# A nanobody against a Bacteroidota ubiquitin-like domain

The starting design was a 117-residue nanobody (VHH) that sat across neighbouring strands of its target, a ubiquitin-like domain-containing protein from Bacteroidota. All structures and binding outcomes described here were predicted by computer, not measured.

Target sequence: MKKEKITIKVLIENDRIYVDDYNANQKVQVIVNKTLANLNITAEGRELRHEDGEPITDFSKTIEEANIQDGECLRFVKKSTKPDRDKGFA

Starting nanobody: DVQLVESGGGVVQPGGSLRLSCVASGYTGIFYFMGWYRQAPGKEREKVAHIARYGSTKYADSAKGRFTISRDESKNTVYLQMNSLRPEDTAAYYCRAIAGRFSPIYWGQGTLVTVSS

Predicted complex (target, then binder):
């Protein structure tokens, strides 16, 4: 069965994360909304970025259209924060 | 209570192979990520590989081409096949799992891998 479900980890400042499943045809905004609600944070001053640091600016795109891959760790951090690999441990 | 138990560590000569196993128990929910980390003497713990719930894998540059992460979904077990081992791979290897939305991270106690002649 072909499934478009993916698992995404969203990292904010130092070691706080939110992990959930999505369908790849959902909008990026859904990832952001769930992250804000579950981590009890606001979007002010934050940018969403791929694990490699490339910005994701159009939240109305689907997850698939934004090239967000299964297992990816997105970063949703304040602007000017240097790129940081998923350190999950350090 | 969730427990992760690693096995398969040992002493091996350079160029050899080992297969690490990590069995998860005490959890009936969904593991979003399972993976392997290592810590060599005097160094910081570093990610080696992970496997996400729907099957995608990622590897540290130091592991690519030599190590393979895999999973037996029916046994809640993740494996790390380590080939072409080098002295630099000597470390304690730790299993890590991310089990829930509120980010409970679980660690095993580690299994020691020593690569020396």
């Amino acid at each position: 069965m072909k499934k478009e479900k993916i698992t995404i980890k969203v990292l904010i400042e130092n070691d706080r994360i939110y992990v959930d499943d999505y369908n790849a045809n959902q909008k990026v905004q859904v990832i952001v909304n769930k992250t804000l609600a579950n981590l009890n944070i606001t979007a002010e001053g934050r940018e969403l970025r791929h694990e490699d640091g490339e910005p994701i600016t159009d939240f109305s795109k689907t997850i698939e259209e934004a090239n967000i891959q299964d297992g990816e760790c997105l970063r949703f951090v304040k602007k000017s924060t240097k790129p940081d690999r998923d350190k999950g441990f350090a | 209570d969730v427990q992760l138990v690693e096995s398969g560590g040992g002493v091996v000569q350079p160029g050899g192979s080992l297969r690490l196993s990590c069995v998860a128990s005490g959890y009936t929910g969904i593991f979003y990520f399972m993976g392997w980390y290592r810590q060599a003497p005097g160094k910081e713990r570093e990610k080696v590989a992970h496997i996400a719930r729907y099957g995608s894998t990622k590897y540290a540059d130091s592991a690519k081409g030599r190590f393979t992460i895999s999973r037996d979904e029916s046994k809640n077990t993740v494996y790390l096949q380590m080939n072409s081992l080098r002295p630099e791979d000597t470390a304690a290897y730790y299993c890590r799992a991310i089990a829930g939305r509120f980010s409970p991270i679980y660690w095993g106690q580690g299994t020691l891998v020593t690569v020396s002649s």

Numbering runs sequentially along each chain, without an antibody scheme. In CDR1, the nanobody's Y32 and F33 lay over target T7 and V19. CDR2 faced an acidic stretch, with R53 and Y54 meeting target D21, S56 meeting D70 and K58 pairing with E51. In CDR3, R101 formed a salt bridge with target D20 and I105 rested against I17, while framework Y37 touched target F89.

Each mutant was built on and compared with the template, meaning the top-ranked design at that point.

## F33->V

F33->V in CDR1 ranked far lower than the starting design. The phenylalanine had spanned target T7, K9, V19 and G71, and with valine the nanobody could not be placed reliably. A short, branched side chain probably cannot cover the surface that the flat ring did.

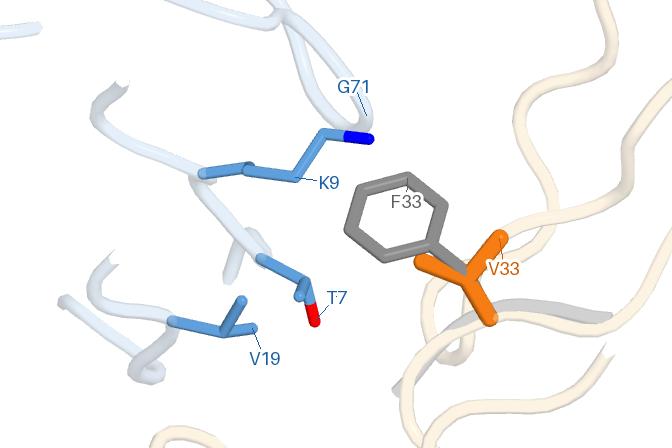
F33->V laid onto the template's pose, with the old side chain gray, the new one orange, and target T7, K9, V19 and G71 blue. Only one of the repeated predictions is pictured each time, with dashes for its possible hydrogen bonds; only those that persist from model to model count as bonds in the text.

## Y32->F

Y32->F, also in CDR1, was predicted to be harmless, though no improvement. Phenylalanine lay against target T7, V19, D20 and D21 just as tyrosine had, and the nanobody's K58 picked up target F89. The hydroxyl appeared dispensable, but the template kept its tyrosine.

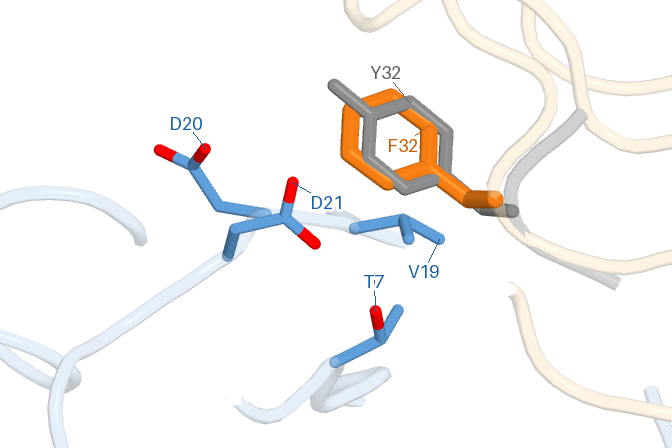
Y32->F beside target T7, V19, D20 and D21.

## Y54->F and G100->D

Combining Y54->F in CDR2 with G100->D in CDR3 gave a large predicted loss. No dependable complex emerged. Y54 had leaned on target K5, I6 and D21, and phenylalanine lacks the hydroxyl for its hydrogen bond to D21. G100 had only grazed target V19, but aspartate adds bulk and negative charge near an already acidic strand. Either mutation could have been responsible.

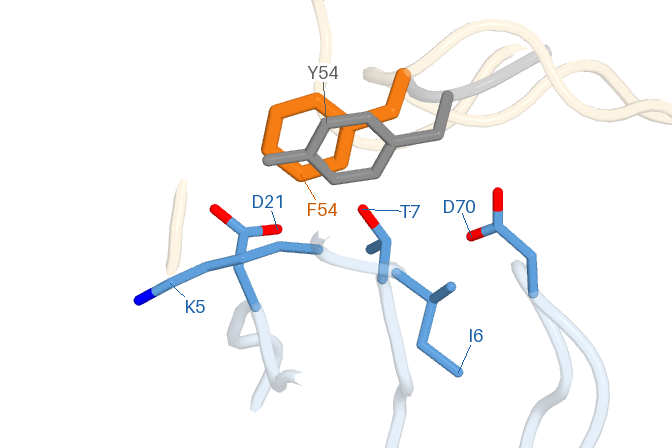
Y54->F with target K5, I6, T7, D21 and D70.

## Y32->R

With Y32->R, the nanobody was a much poorer predicted binder. Its position on the target became uncertain. Arginine might seem a natural partner for target D20 and D21, but the tyrosine had also covered T7 and V19, and a flexible, charged chain was probably a poor substitute for the ring there.

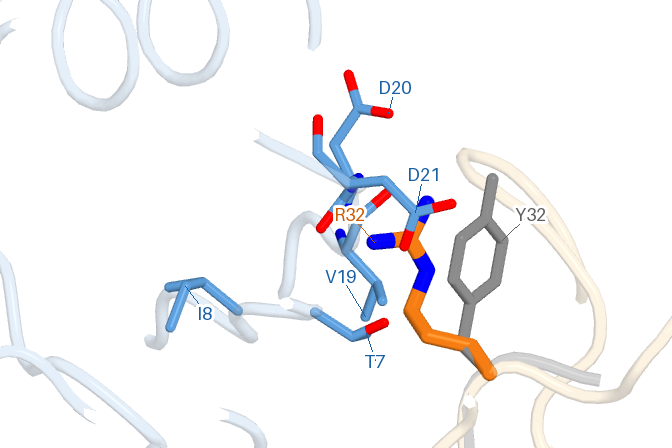
Y32->R laid onto the template's pose, near target T7, I8, V19, D20 and D21.

## S56->Q and S103->E

The mutant carrying S56->Q in CDR2 and S103->E in CDR3 ranked far below the template. The model found no convincing placement for it. S56 had fitted closely against target D70, hydrogen-bonding through both backbone and side chain, whereas S103 had no consistent partner. Glutamine may have been too long for that close approach, although the added glutamate cannot be excluded as the cause.

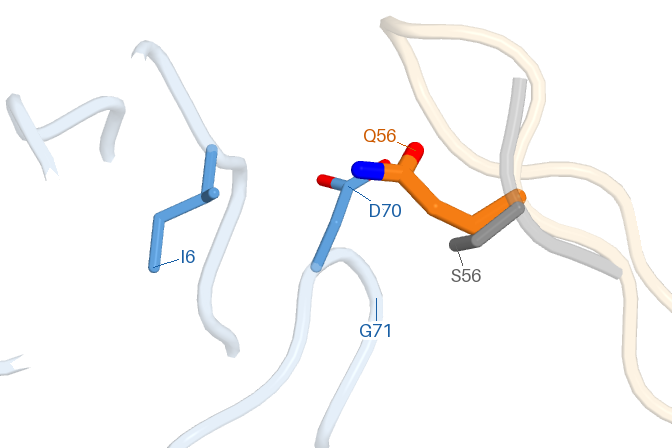
S56->Q laid onto the template's pose, beside target I6, D70 and G71.

## F102->L

F102->L in CDR3 made the modelled interaction stronger. The phenylalanine had merely brushed N38 on the target's helix, while leucine settled against Y18 on the nearby strand. The nanobody's H50 and K58 also gained contact with target F89. A smaller, more adaptable hydrophobic group seemed to fit this spot better, and the mutant became the template.

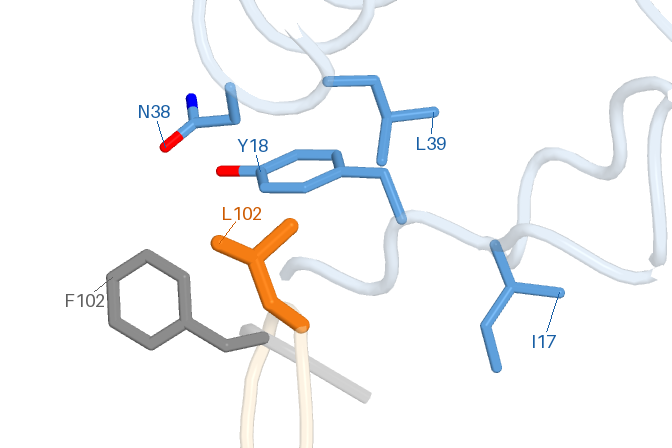
F102->L among target I17, Y18, N38 and L39.

## Y32->L and I98->F

Together, Y32->L in CDR1 and I98->F in CDR3 were predicted to be harmful. Phenylalanine at 98 pressed against target K9, I17 and V19, which isoleucine had only skimmed, and the nanobody's R96 no longer sat close to the like-charged K9. However, L32 kept target T7, V19 and D20 but fell short of D21, and the nanobody's Y54 lost its packing and hydrogen bond there too. Loosening around D21 may have outweighed the new packing, though the mutations' effects could not be separated.

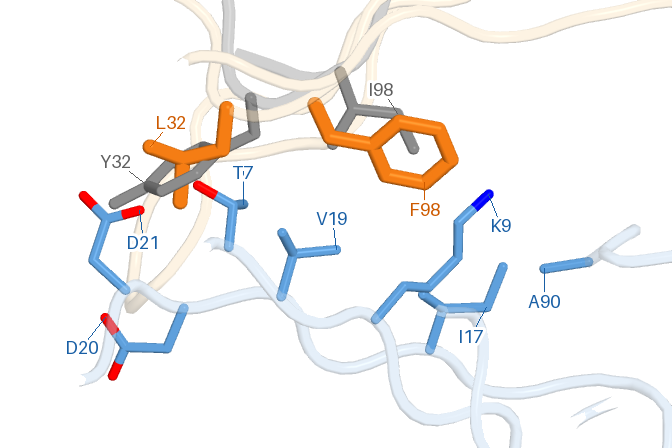
Y32->L and I98->F with target T7, K9, I17, V19, D20, D21 and A90.

## T28->D and R101->H

T28->D in CDR1 with R101->H in CDR3 produced a predicted gain. Position 28 had no lasting contact before or after. In the template, R101 lay against target Y18 and D20, paired backbone to backbone with V19 and formed a salt bridge with D20. Histidine gave up the salt bridge, kept the rest and added a side-chain hydrogen bond to the V19 backbone, while the nanobody's L102 reached target L39.

A closer fit along the strand's edge is a plausible explanation, but neither mutation was tested alone. Both were carried forward.

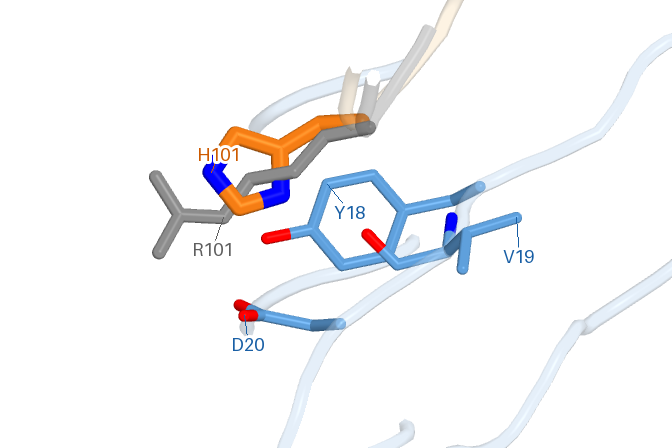
R101->H alongside target Y18, V19 and D20.

## F33->Y

The modelled interaction became much weaker with F33->Y. One added hydroxyl left the nanobody without a reliable placement. The ring had been seated among target T7, K9, V19 and G71, probably with little room or hydrogen-bonding opportunity for a polar group at its tip.

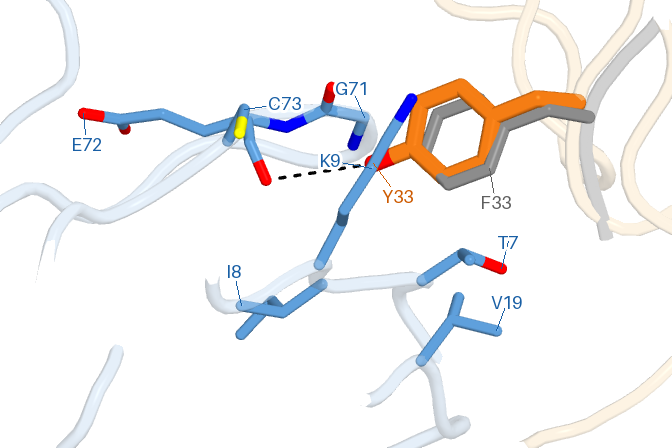
F33->Y with target T7, I8, K9, V19, G71, E72 and C73.

## G55->K

G55->K in CDR2 was predicted to be very harmful. Glycine had been in marginal contact with target D70, the lysine found no stable partner, and framework K47 lost touch with target A90. These small changes do not explain so large a drop. The loop may need a backbone conformation that glycine adopts more easily.

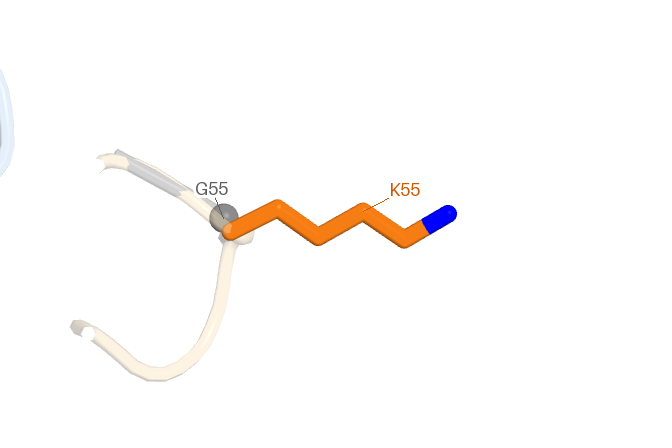
G55->K, with no target residue close enough to be drawn.

## S56->G

S56->G in CDR2 yielded a much better predicted binder. Removing the serine side chain sacrificed its hydrogen bonds and packing with target D70, but the backbone hydrogen bond survived. The nanobody's F33 now reached target I8 and K58 met E72, while K47 left target F89 and A90, and K58 also left F89.

Glycine may have let CDR2 settle more comfortably against the D70 loop, seating F33 more fully, which would also fit the earlier failure of the glutamine mutant. This design became the template.

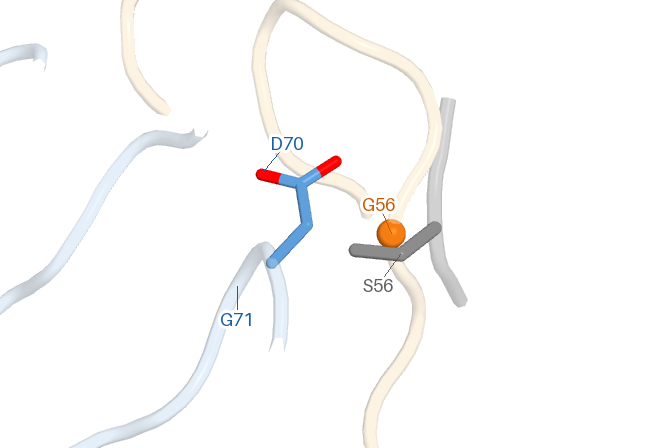
S56->G next to target D70 and G71.

## Y54->T

Y54->T ranked much lower. Threonine kept contact with target K5 and I6 and hydrogen-bonded to T7 and D70, with its backbone bonding to K3. The nanobody's A52 and I98 also gained target T7 and I17, respectively. Yet position 54 no longer reached target D21, Y32 lost D21 as well, and F33 lost I8. The new polar contacts apparently could not replace the tyrosine's ring and its reach to D21.

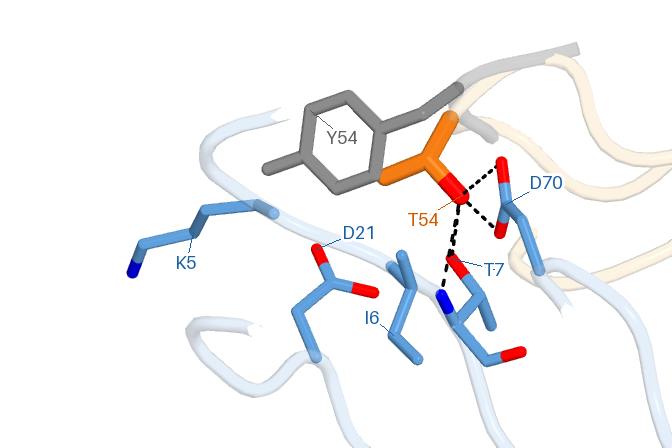
Y54->T with target K5, I6, T7, D21 and D70.

## Y54->E and G100->A

A large predicted loss came from Y54->E paired with G100->A. The nanobody adopted a different pose, in which neither residue held on to the target. Y54's contacts with target K5, I6 and D21 disappeared, as did G100's slight touch on V19. Glutamate would be expected to repel D21, although the alanine may also have disturbed CDR3.

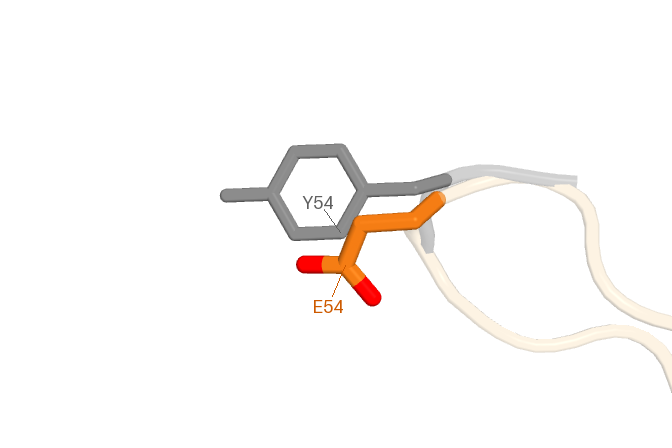
Y54->E with the old binder laid onto the new pose and no target residue close enough to be drawn.

## H101->N

H101->N in CDR3 left the modelled interaction essentially unchanged. Asparagine stopped touching target D20 but preserved the contact with Y18 and the backbone and side-chain hydrogen bonds to V19's main chain. This suggested that bonding to the strand's edge mattered more than reaching D20. Histidine stayed in the template.

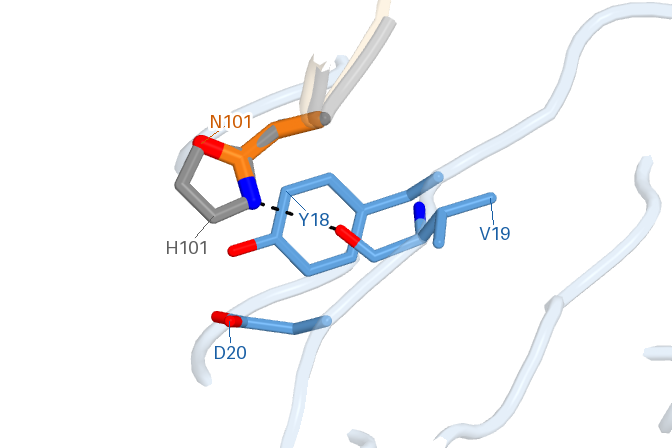
H101->N alongside target Y18, V19 and D20.

## R53->K

The CDR2 mutant R53->K ranked about level with the template. Lysine maintained the salt bridge to target D21 and also rested against it, and the nanobody's G55 gained a backbone hydrogen bond to target D70. Either positive side chain seemed to serve, and arginine was retained.

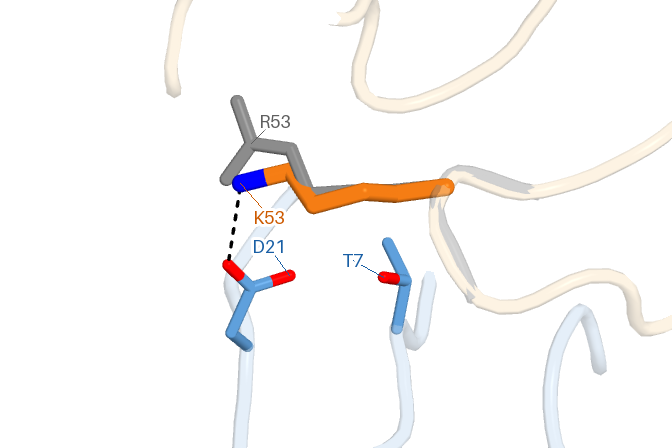
R53->K near target T7 and D21.

## Y32->F

On the current template, Y32->F was again neutral in the prediction. The ring still covered target T7, V19, D20 and D21. A new salt bridge from framework E44 to target K87 and a backbone hydrogen bond from the nanobody's Y54 to target K3 brought no clear benefit, so the template was unchanged.

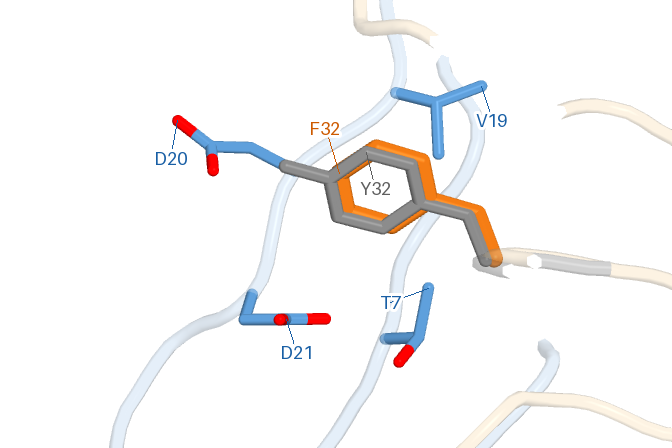
Y32->F beside target T7, V19, D20 and D21.

## R53->V and R96->I

R53->V in CDR2 plus R96->I in CDR3 made a far poorer predicted binder. The complex could not be modelled with confidence. Isoleucine removed a positive charge that had sat near target K9, which might have been favorable, but valine eliminated the salt bridge to target D21. Losing that bridge is a likely cause, though R96 may also have supported CDR3.

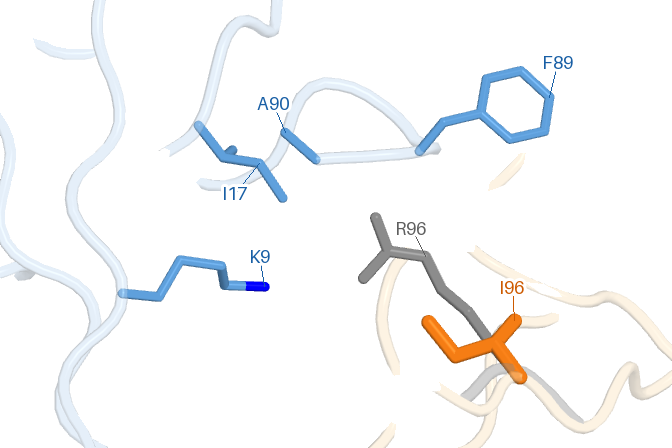
R96->I laid onto the template's pose, near target K9, I17, F89 and A90.

## F33->W

F33->W weakened the modelled interaction greatly. Tryptophan retained target T7, K9 and G71 but lost the hydrophobic I8 and V19. Around it, the nanobody's A52 met target T7, I98 met I17, and K58 traded contact with E72 for a salt bridge to E51. The larger ring probably could not sit as phenylalanine did, forcing the interface to shift.

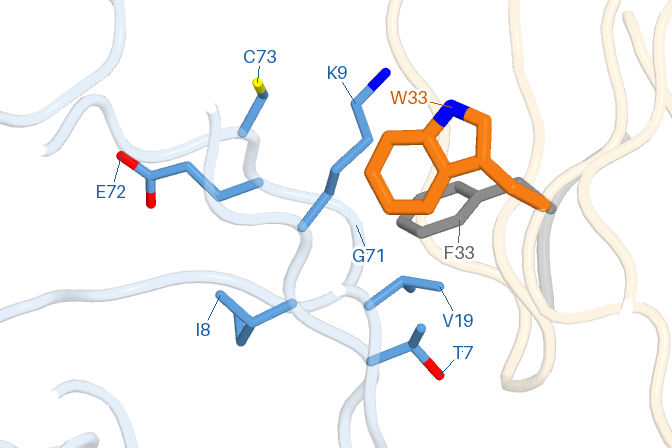
F33->W with target T7, I8, K9, V19, G71, E72 and C73.

## The final design

The best design overall carried T28->D, S56->G, R101->H and F102->L. It ranked far above the start, with a confidently predicted interface.

Final nanobody: DVQLVESGGGVVQPGGSLRLSCVASGYDGIFYFMGWYRQAPGKEREKVAHIARYGGTKYADSAKGRFTISRDESKNTVYLQMNSLRPEDTAAYYCRAIAGHLSPIYWGQGTLVTVSS

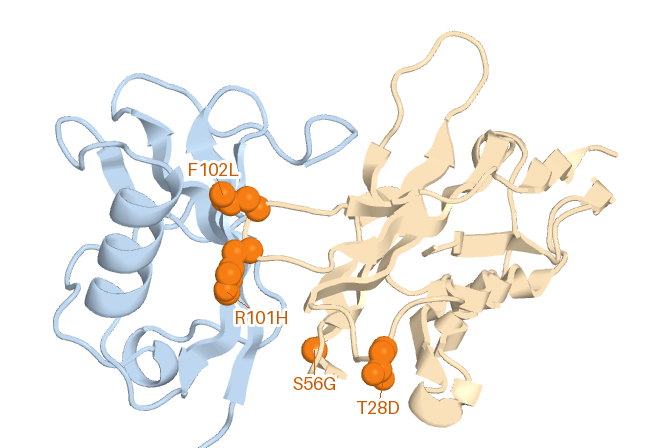
The final complex, with the target pale blue, the nanobody pale orange and side chains that differ from the start as orange spheres.

## What this target wants from a binder

The predictions favor aromatic rings over the target's T7 and V19. Binder position 33 needed phenylalanine, since valine, tyrosine and tryptophan all fared far worse. Position 32 accepted tyrosine or phenylalanine, but not arginine.

Around target D21, they favor arginine or lysine at binder position 53 and tyrosine at 54. Every mutant that replaced Y54 ranked far lower, although only threonine was tested alone. Beside target D70, glycines at binder positions 55 and 56 did best, with 56 hydrogen-bonding through its backbone.

In CDR3, the predictions favor histidine or asparagine at 101, bonding to the backbone of target V19, and leucine at 102 against target Y18 and L39. The framework completed the modelled interface, with R45 against target G88 and F89, K47 paired with target E51 and D86, and D61 with target R85, but these positions were never varied.

The changes to avoid are resizing F33, adding bulk to the CDR2 turn and giving up the hold on target D21. Extra contacts elsewhere did not rescue the mutants that loosened this core.